# Side-chain changes at a nanobody interface with a DUF3842 protein

The surface under study, on a bacterial DUF3842 family protein, joins two regions: a loop running from a helix into a strand, and the C-terminal helix and tail, where hydrophobic side chains lie beside basic ones. A nanobody (VHH) covers both. All structures and binding changes described here are computational predictions, not observations.

Target sequence: MKILIIDAQGGGMGRQLVTSVKKEFPQAEVGAVGTNSLATSNMLKAGADYAATGENAVLVGCRRSDVIIGPVGIAIADSMHGEITPAMAAAVGQSNAKKLLIPMNQCGNVIVGVKNTSMSYMIEAVTGQLREYVKGYVF

Starting nanobody: QVQLVESGGGLVQAGGSLRLSCAASGSKLSKMLTGWYRQAPGKQRELVAAIISANDANYADSVKGRFTLSRDNAKNTVYLQMNSLKPEDTAVYYCNVKRYGEYWGQGTQVTVSS

Numbering is sequential along each chain, not by an antibody scheme. Every change is to the nanobody and is made on the running best, initially the starting design.

## The charged edge and the C-terminal patch

R99->Q changes a CDR3 arginine that forms a salt bridge with target D49 while lying near the like charge of K22. The predicted outcome for engagement of the target is a loss. The variant has no reliable pose, but the salt bridge may be worth more than relief from the repulsion.

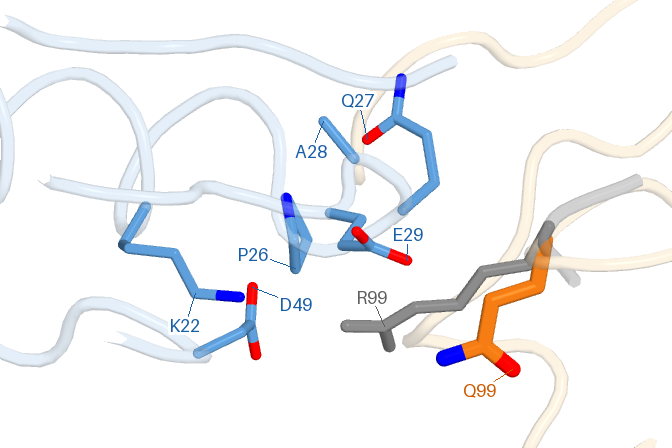
R99->Q on the earlier pose near target K22 and D49, with the old side chain gray, the new one orange and target residues blue. Only one of the repeated predictions is pictured each time, with dashes for its possible hydrogen bonds; the text follows the consensus of the predictions, so the two can differ.

Next is I52->Y in CDR2, where isoleucine lies against target R131, V134 and K135 and its backbone hydrogen-bonds to Q27. The change hurts predicted binding. No dependable placement emerges, perhaps because the aromatic ring is too large for the space beside the helix.

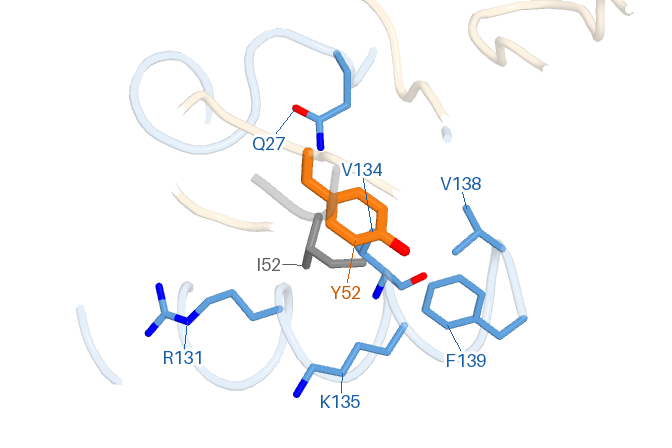
I52->Y on the earlier pose, with target Q27, R131, V134 and K135.

K31->E and L33->E in CDR1 come with K98->N in CDR3. L33 rests on target Q27, Y137 and V138, while K31 grazes P26 and Q27, and K98 grazes Y137. In terms of predicted binding, the set is a step backward, and its pose is uncertain. A carboxylate against hydrophobic residues could be costly, but the three effects cannot be separated.

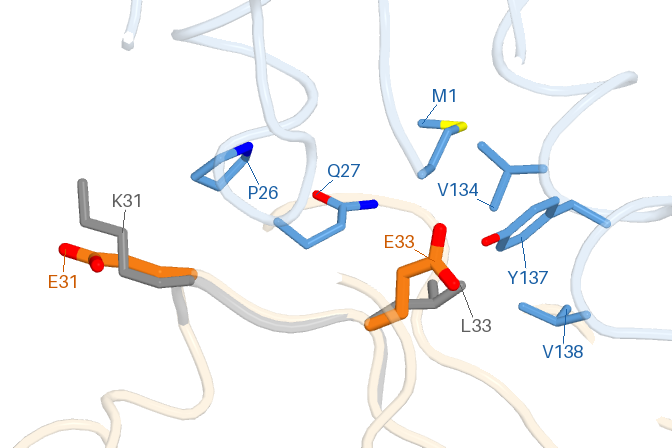
L33->E and K31->E on the earlier pose, with target P26, Q27, Y137 and V138.

A50->R replaces a CDR2 methyl group that contacts target V138. The computed consequence is weakened binding. The complex is not modelled with confidence, and a long, charged side chain plausibly fits poorly against valine. The starting design remains the running best.

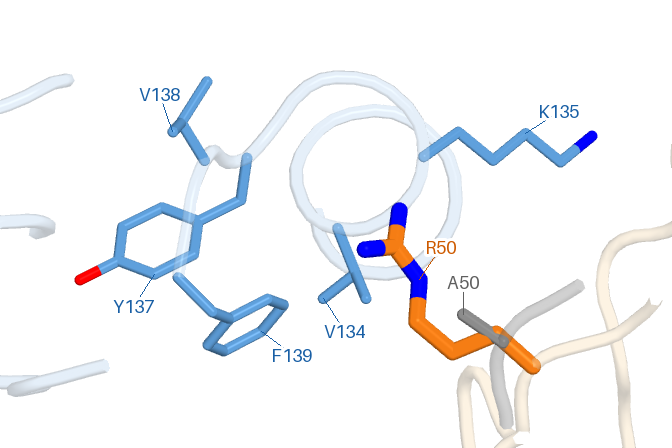
A50->R beside target V138 and F139.

## The E24–Q27 loop and the adjacent helix

S30->I changes a CDR1 serine that only brushes target P26 and Q27. It seems to help binding in the model and is carried forward. I30 packs against P26 and forms a backbone-to-backbone hydrogen bond with Q27, although nanobody L33 loses its Q27 contact. The gain probably reflects a nonpolar side chain covering the proline ring.

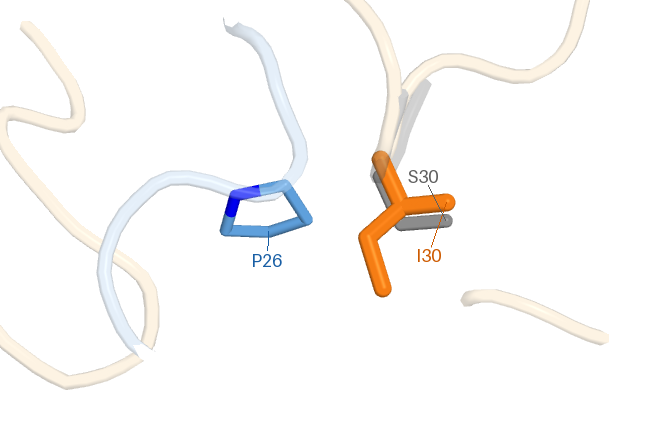
S30->I beside target P26.

L33->N, A50->I and I52->L together alter the residues facing the C-terminal helix: L33 touches target Y137 and V138, A50 touches V138, and I52 touches Q27, R131, V134 and K135. One would expect this variant, compared with the running best, to bind far more weakly. It finds no convincing pose. Reshaping three packed side chains may spoil the fit, though no single change can be blamed.

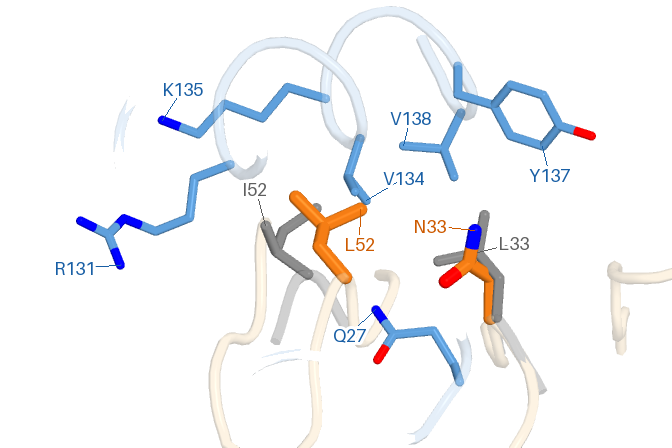
I52->L and L33->N on the earlier pose, with target Q27, V134, Y137 and V138.

S53->L changes a CDR2 serine lying against target E24 and F25. The predicted outcome is a large loss. The pose is unresolved, so crowding against the loop is only a possible explanation.

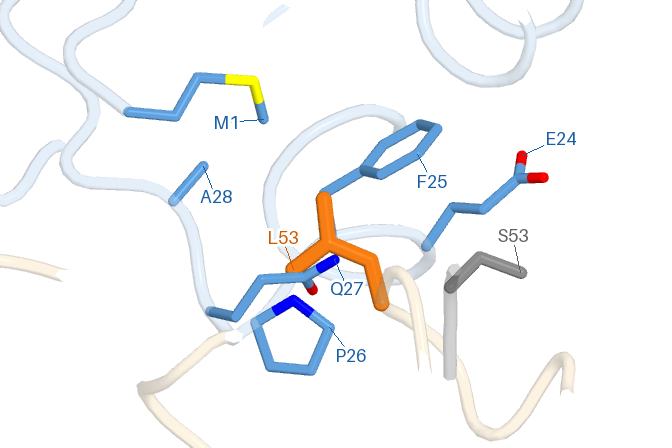
S53->L on the earlier pose, with target E24 and F25.

I52->Y is now tested alongside I30, again replacing the isoleucine that spans target Q27 and the helix. It greatly hurts predicted binding, and again no trustworthy pose results. The agreement across two backgrounds suggests that tyrosine itself suits this site poorly.

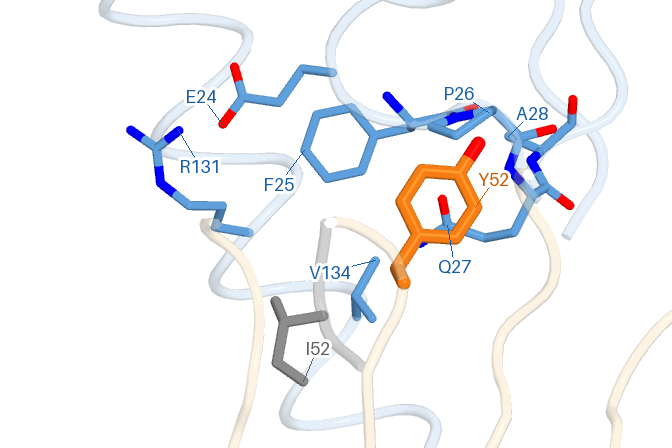
I52->Y on the earlier pose, with target Q27, R131 and V134.

L33->Q replaces the leucine resting on target Y137 and V138. In terms of predicted binding, it improves on the running best and is kept. Q33 gives up Y137, retains V138, and both packs against and hydrogen-bonds to Q27; nanobody R99 also gains contact with E29. Glutamine likely suits this boundary because its methylenes can meet valine while its neutral amide reaches a polar partner. The glutamate and asparagine tried earlier are charged and shorter, respectively, but neither was tested alone.

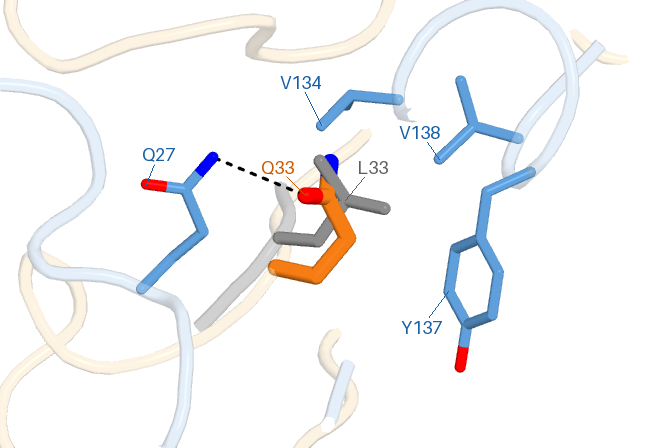
L33->Q with target Q27, Y137 and V138.

S53->A removes the hydroxyl from the serine next to target E24 and F25. The computed consequence is greatly weakened binding, with no reliable pose. Since leucine also fares badly, bulk cannot be the whole explanation. The hydroxyl may support the local structure, but the contacts reveal no such role.

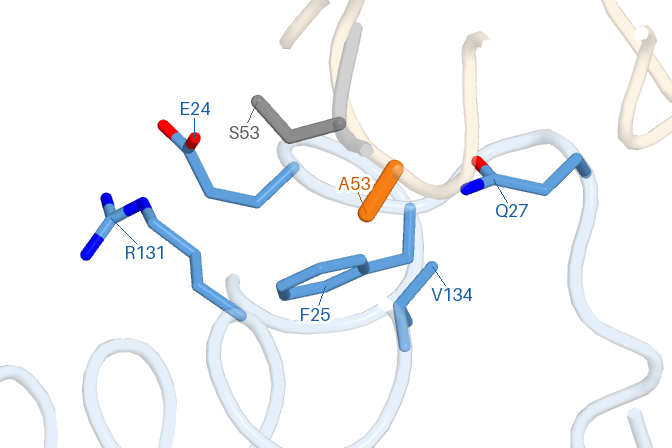
S53->A on the earlier pose, with target E24 and F25.

## The basic helix face and the interface rim

A54->V, D56->E and N58->D arrive together in CDR2. A54 contacts target E24 and P26, with a backbone hydrogen bond to E24; D56 has no steady partner; and N58 lies on F139. The combination seems to help modelled binding and becomes the running best.

E56 forms salt bridges with target R131 and K135. V54 keeps the E24 contacts but not P26, and D58 stays on F139. Nanobody R99 trades its E29 contact for a hydrogen bond to the P26 backbone. Glutamate's extra methylene plausibly brings the charge within reach of the basic helix face, although the gain belongs to the set as a whole.

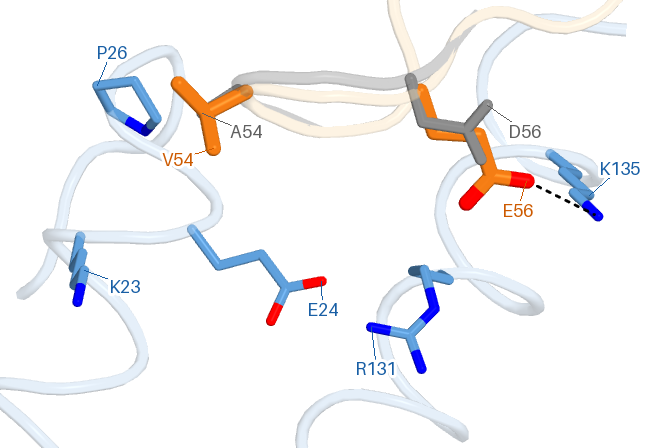
A54->V and D56->E with target E24, P26, R131 and K135.

M32->F and T34->V in CDR1 accompany Y59->A in CDR2. M32 skims target Q27, Y59 skims F139, and T34 makes no consistent contact. One would expect this variant to bind more tightly than the running best, and it is carried forward. The new residues remain just as peripheral, and nanobody I30 loses its backbone bond to Q27, so the contacts do not explain the gain.

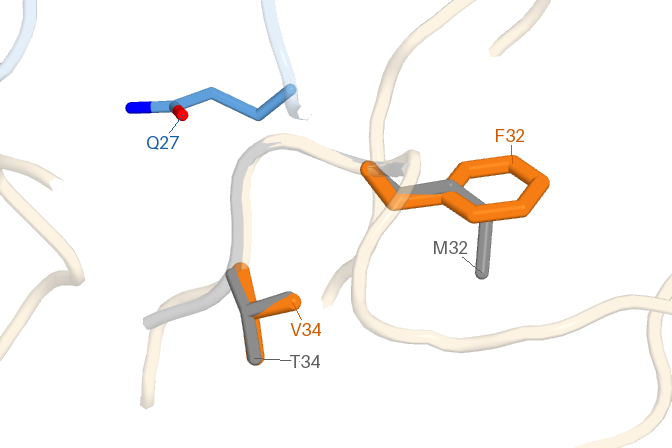
M32->F and T34->V near target Q27.

Y100->R changes a CDR3 tyrosine that now only grazes target E29. The predicted outcome is essentially no change, and tyrosine stays. R100 does form a salt bridge with E29, but at the rim, competition from water may cancel its benefit.

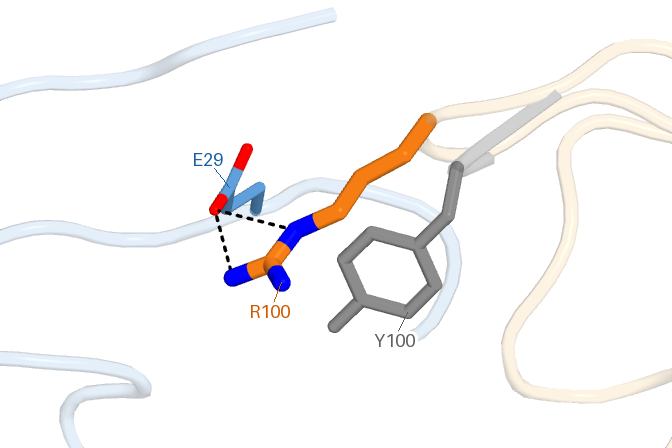
Y100->R beside target E29.

D58->E lengthens the acidic side chain lying on target F139. This severely hurts predicted binding and leaves the pose uncertain. Charge is unchanged, and the similarly short asparagine was accommodated, so length is the likely problem.

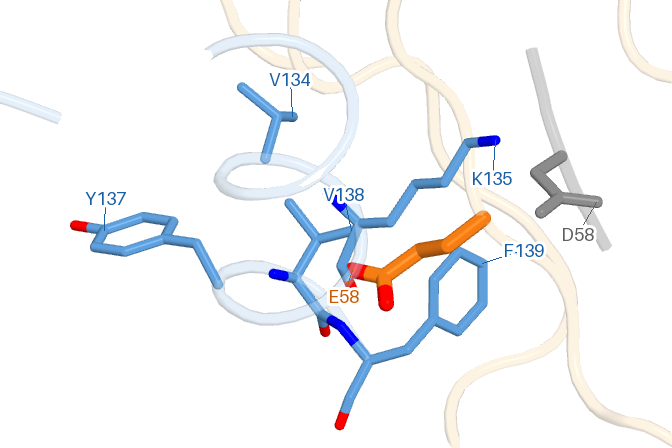
D58->E on the earlier pose, with target K135, V138 and F139.

S53->F, D58->S and Y100->F replace residues that touch target F25, F139 and, faintly, E29, respectively. In terms of predicted binding, the set is a large step backward, without a credible pose. This fits the other replacements of S53, although either accompanying change could contribute.

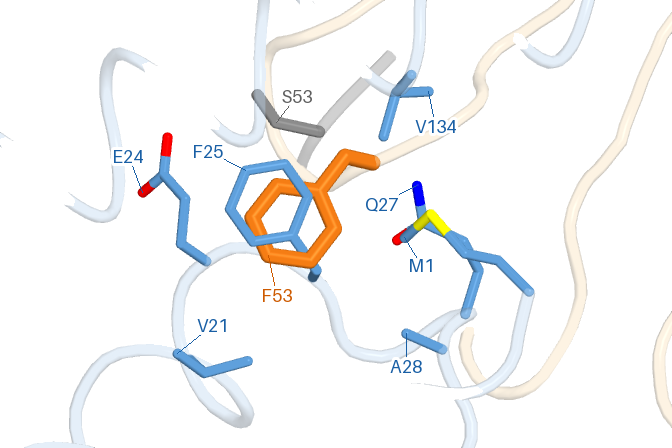
S53->F on the earlier pose, with target E24, F25 and Q27.

## The assembled interface

The best design overall carries S30->I, M32->F, L33->Q, T34->V, A54->V, D56->E, N58->D and Y59->A. It is predicted to bind far better than the starting design, with a confidently modelled interface.

Final nanobody: QVQLVESGGGLVQAGGSLRLSCAASGSKLIKFQVGWYRQAPGKQRELVAAIISVNEADAADSVKGRFTLSRDNAKNTVYLQMNSLKPEDTAVYYCNVKRYGEYWGQGTQVTVSS

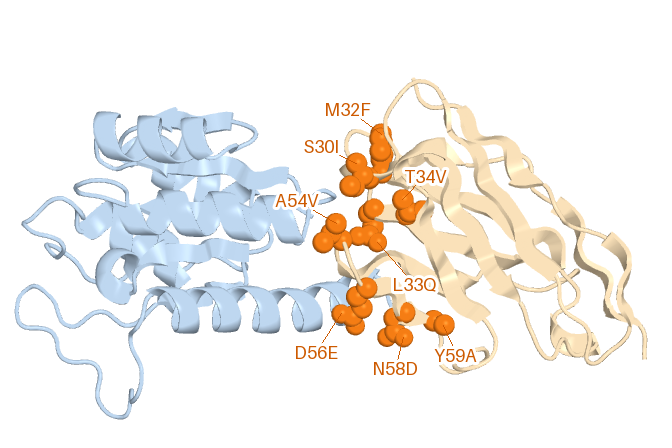
The whole final complex, with the target pale blue, the nanobody pale orange and the changed side chains as orange spheres.

Along the target's E24–Q27 loop, the predictions favor nonpolar cover for P26 from nanobody I30 and V54, backbone hydrogen bonds from I52 to Q27 and V54 to E24, and serine at 53 against F25. Neutral glutamine at 33 spans target Q27 and V138, although its hydrogen bond is absent from the final model.

On the helix and tail, they favor aliphatic packing: nanobody I52 against V134 and its neighbors, and A50 and framework L47 against V138 and F139. A short aspartate at 58 and framework A60 also meet F139. The favored charges are nanobody E56, which retains its salt bridge to target K135, and R99, paired with D49.

The predictions argue against arginine at nanobody position 50, tyrosine at 52, glutamate at 58, glutamine at 99 and every tested replacement of S53. An extra salt bridge to target E29 brings no clear predicted benefit.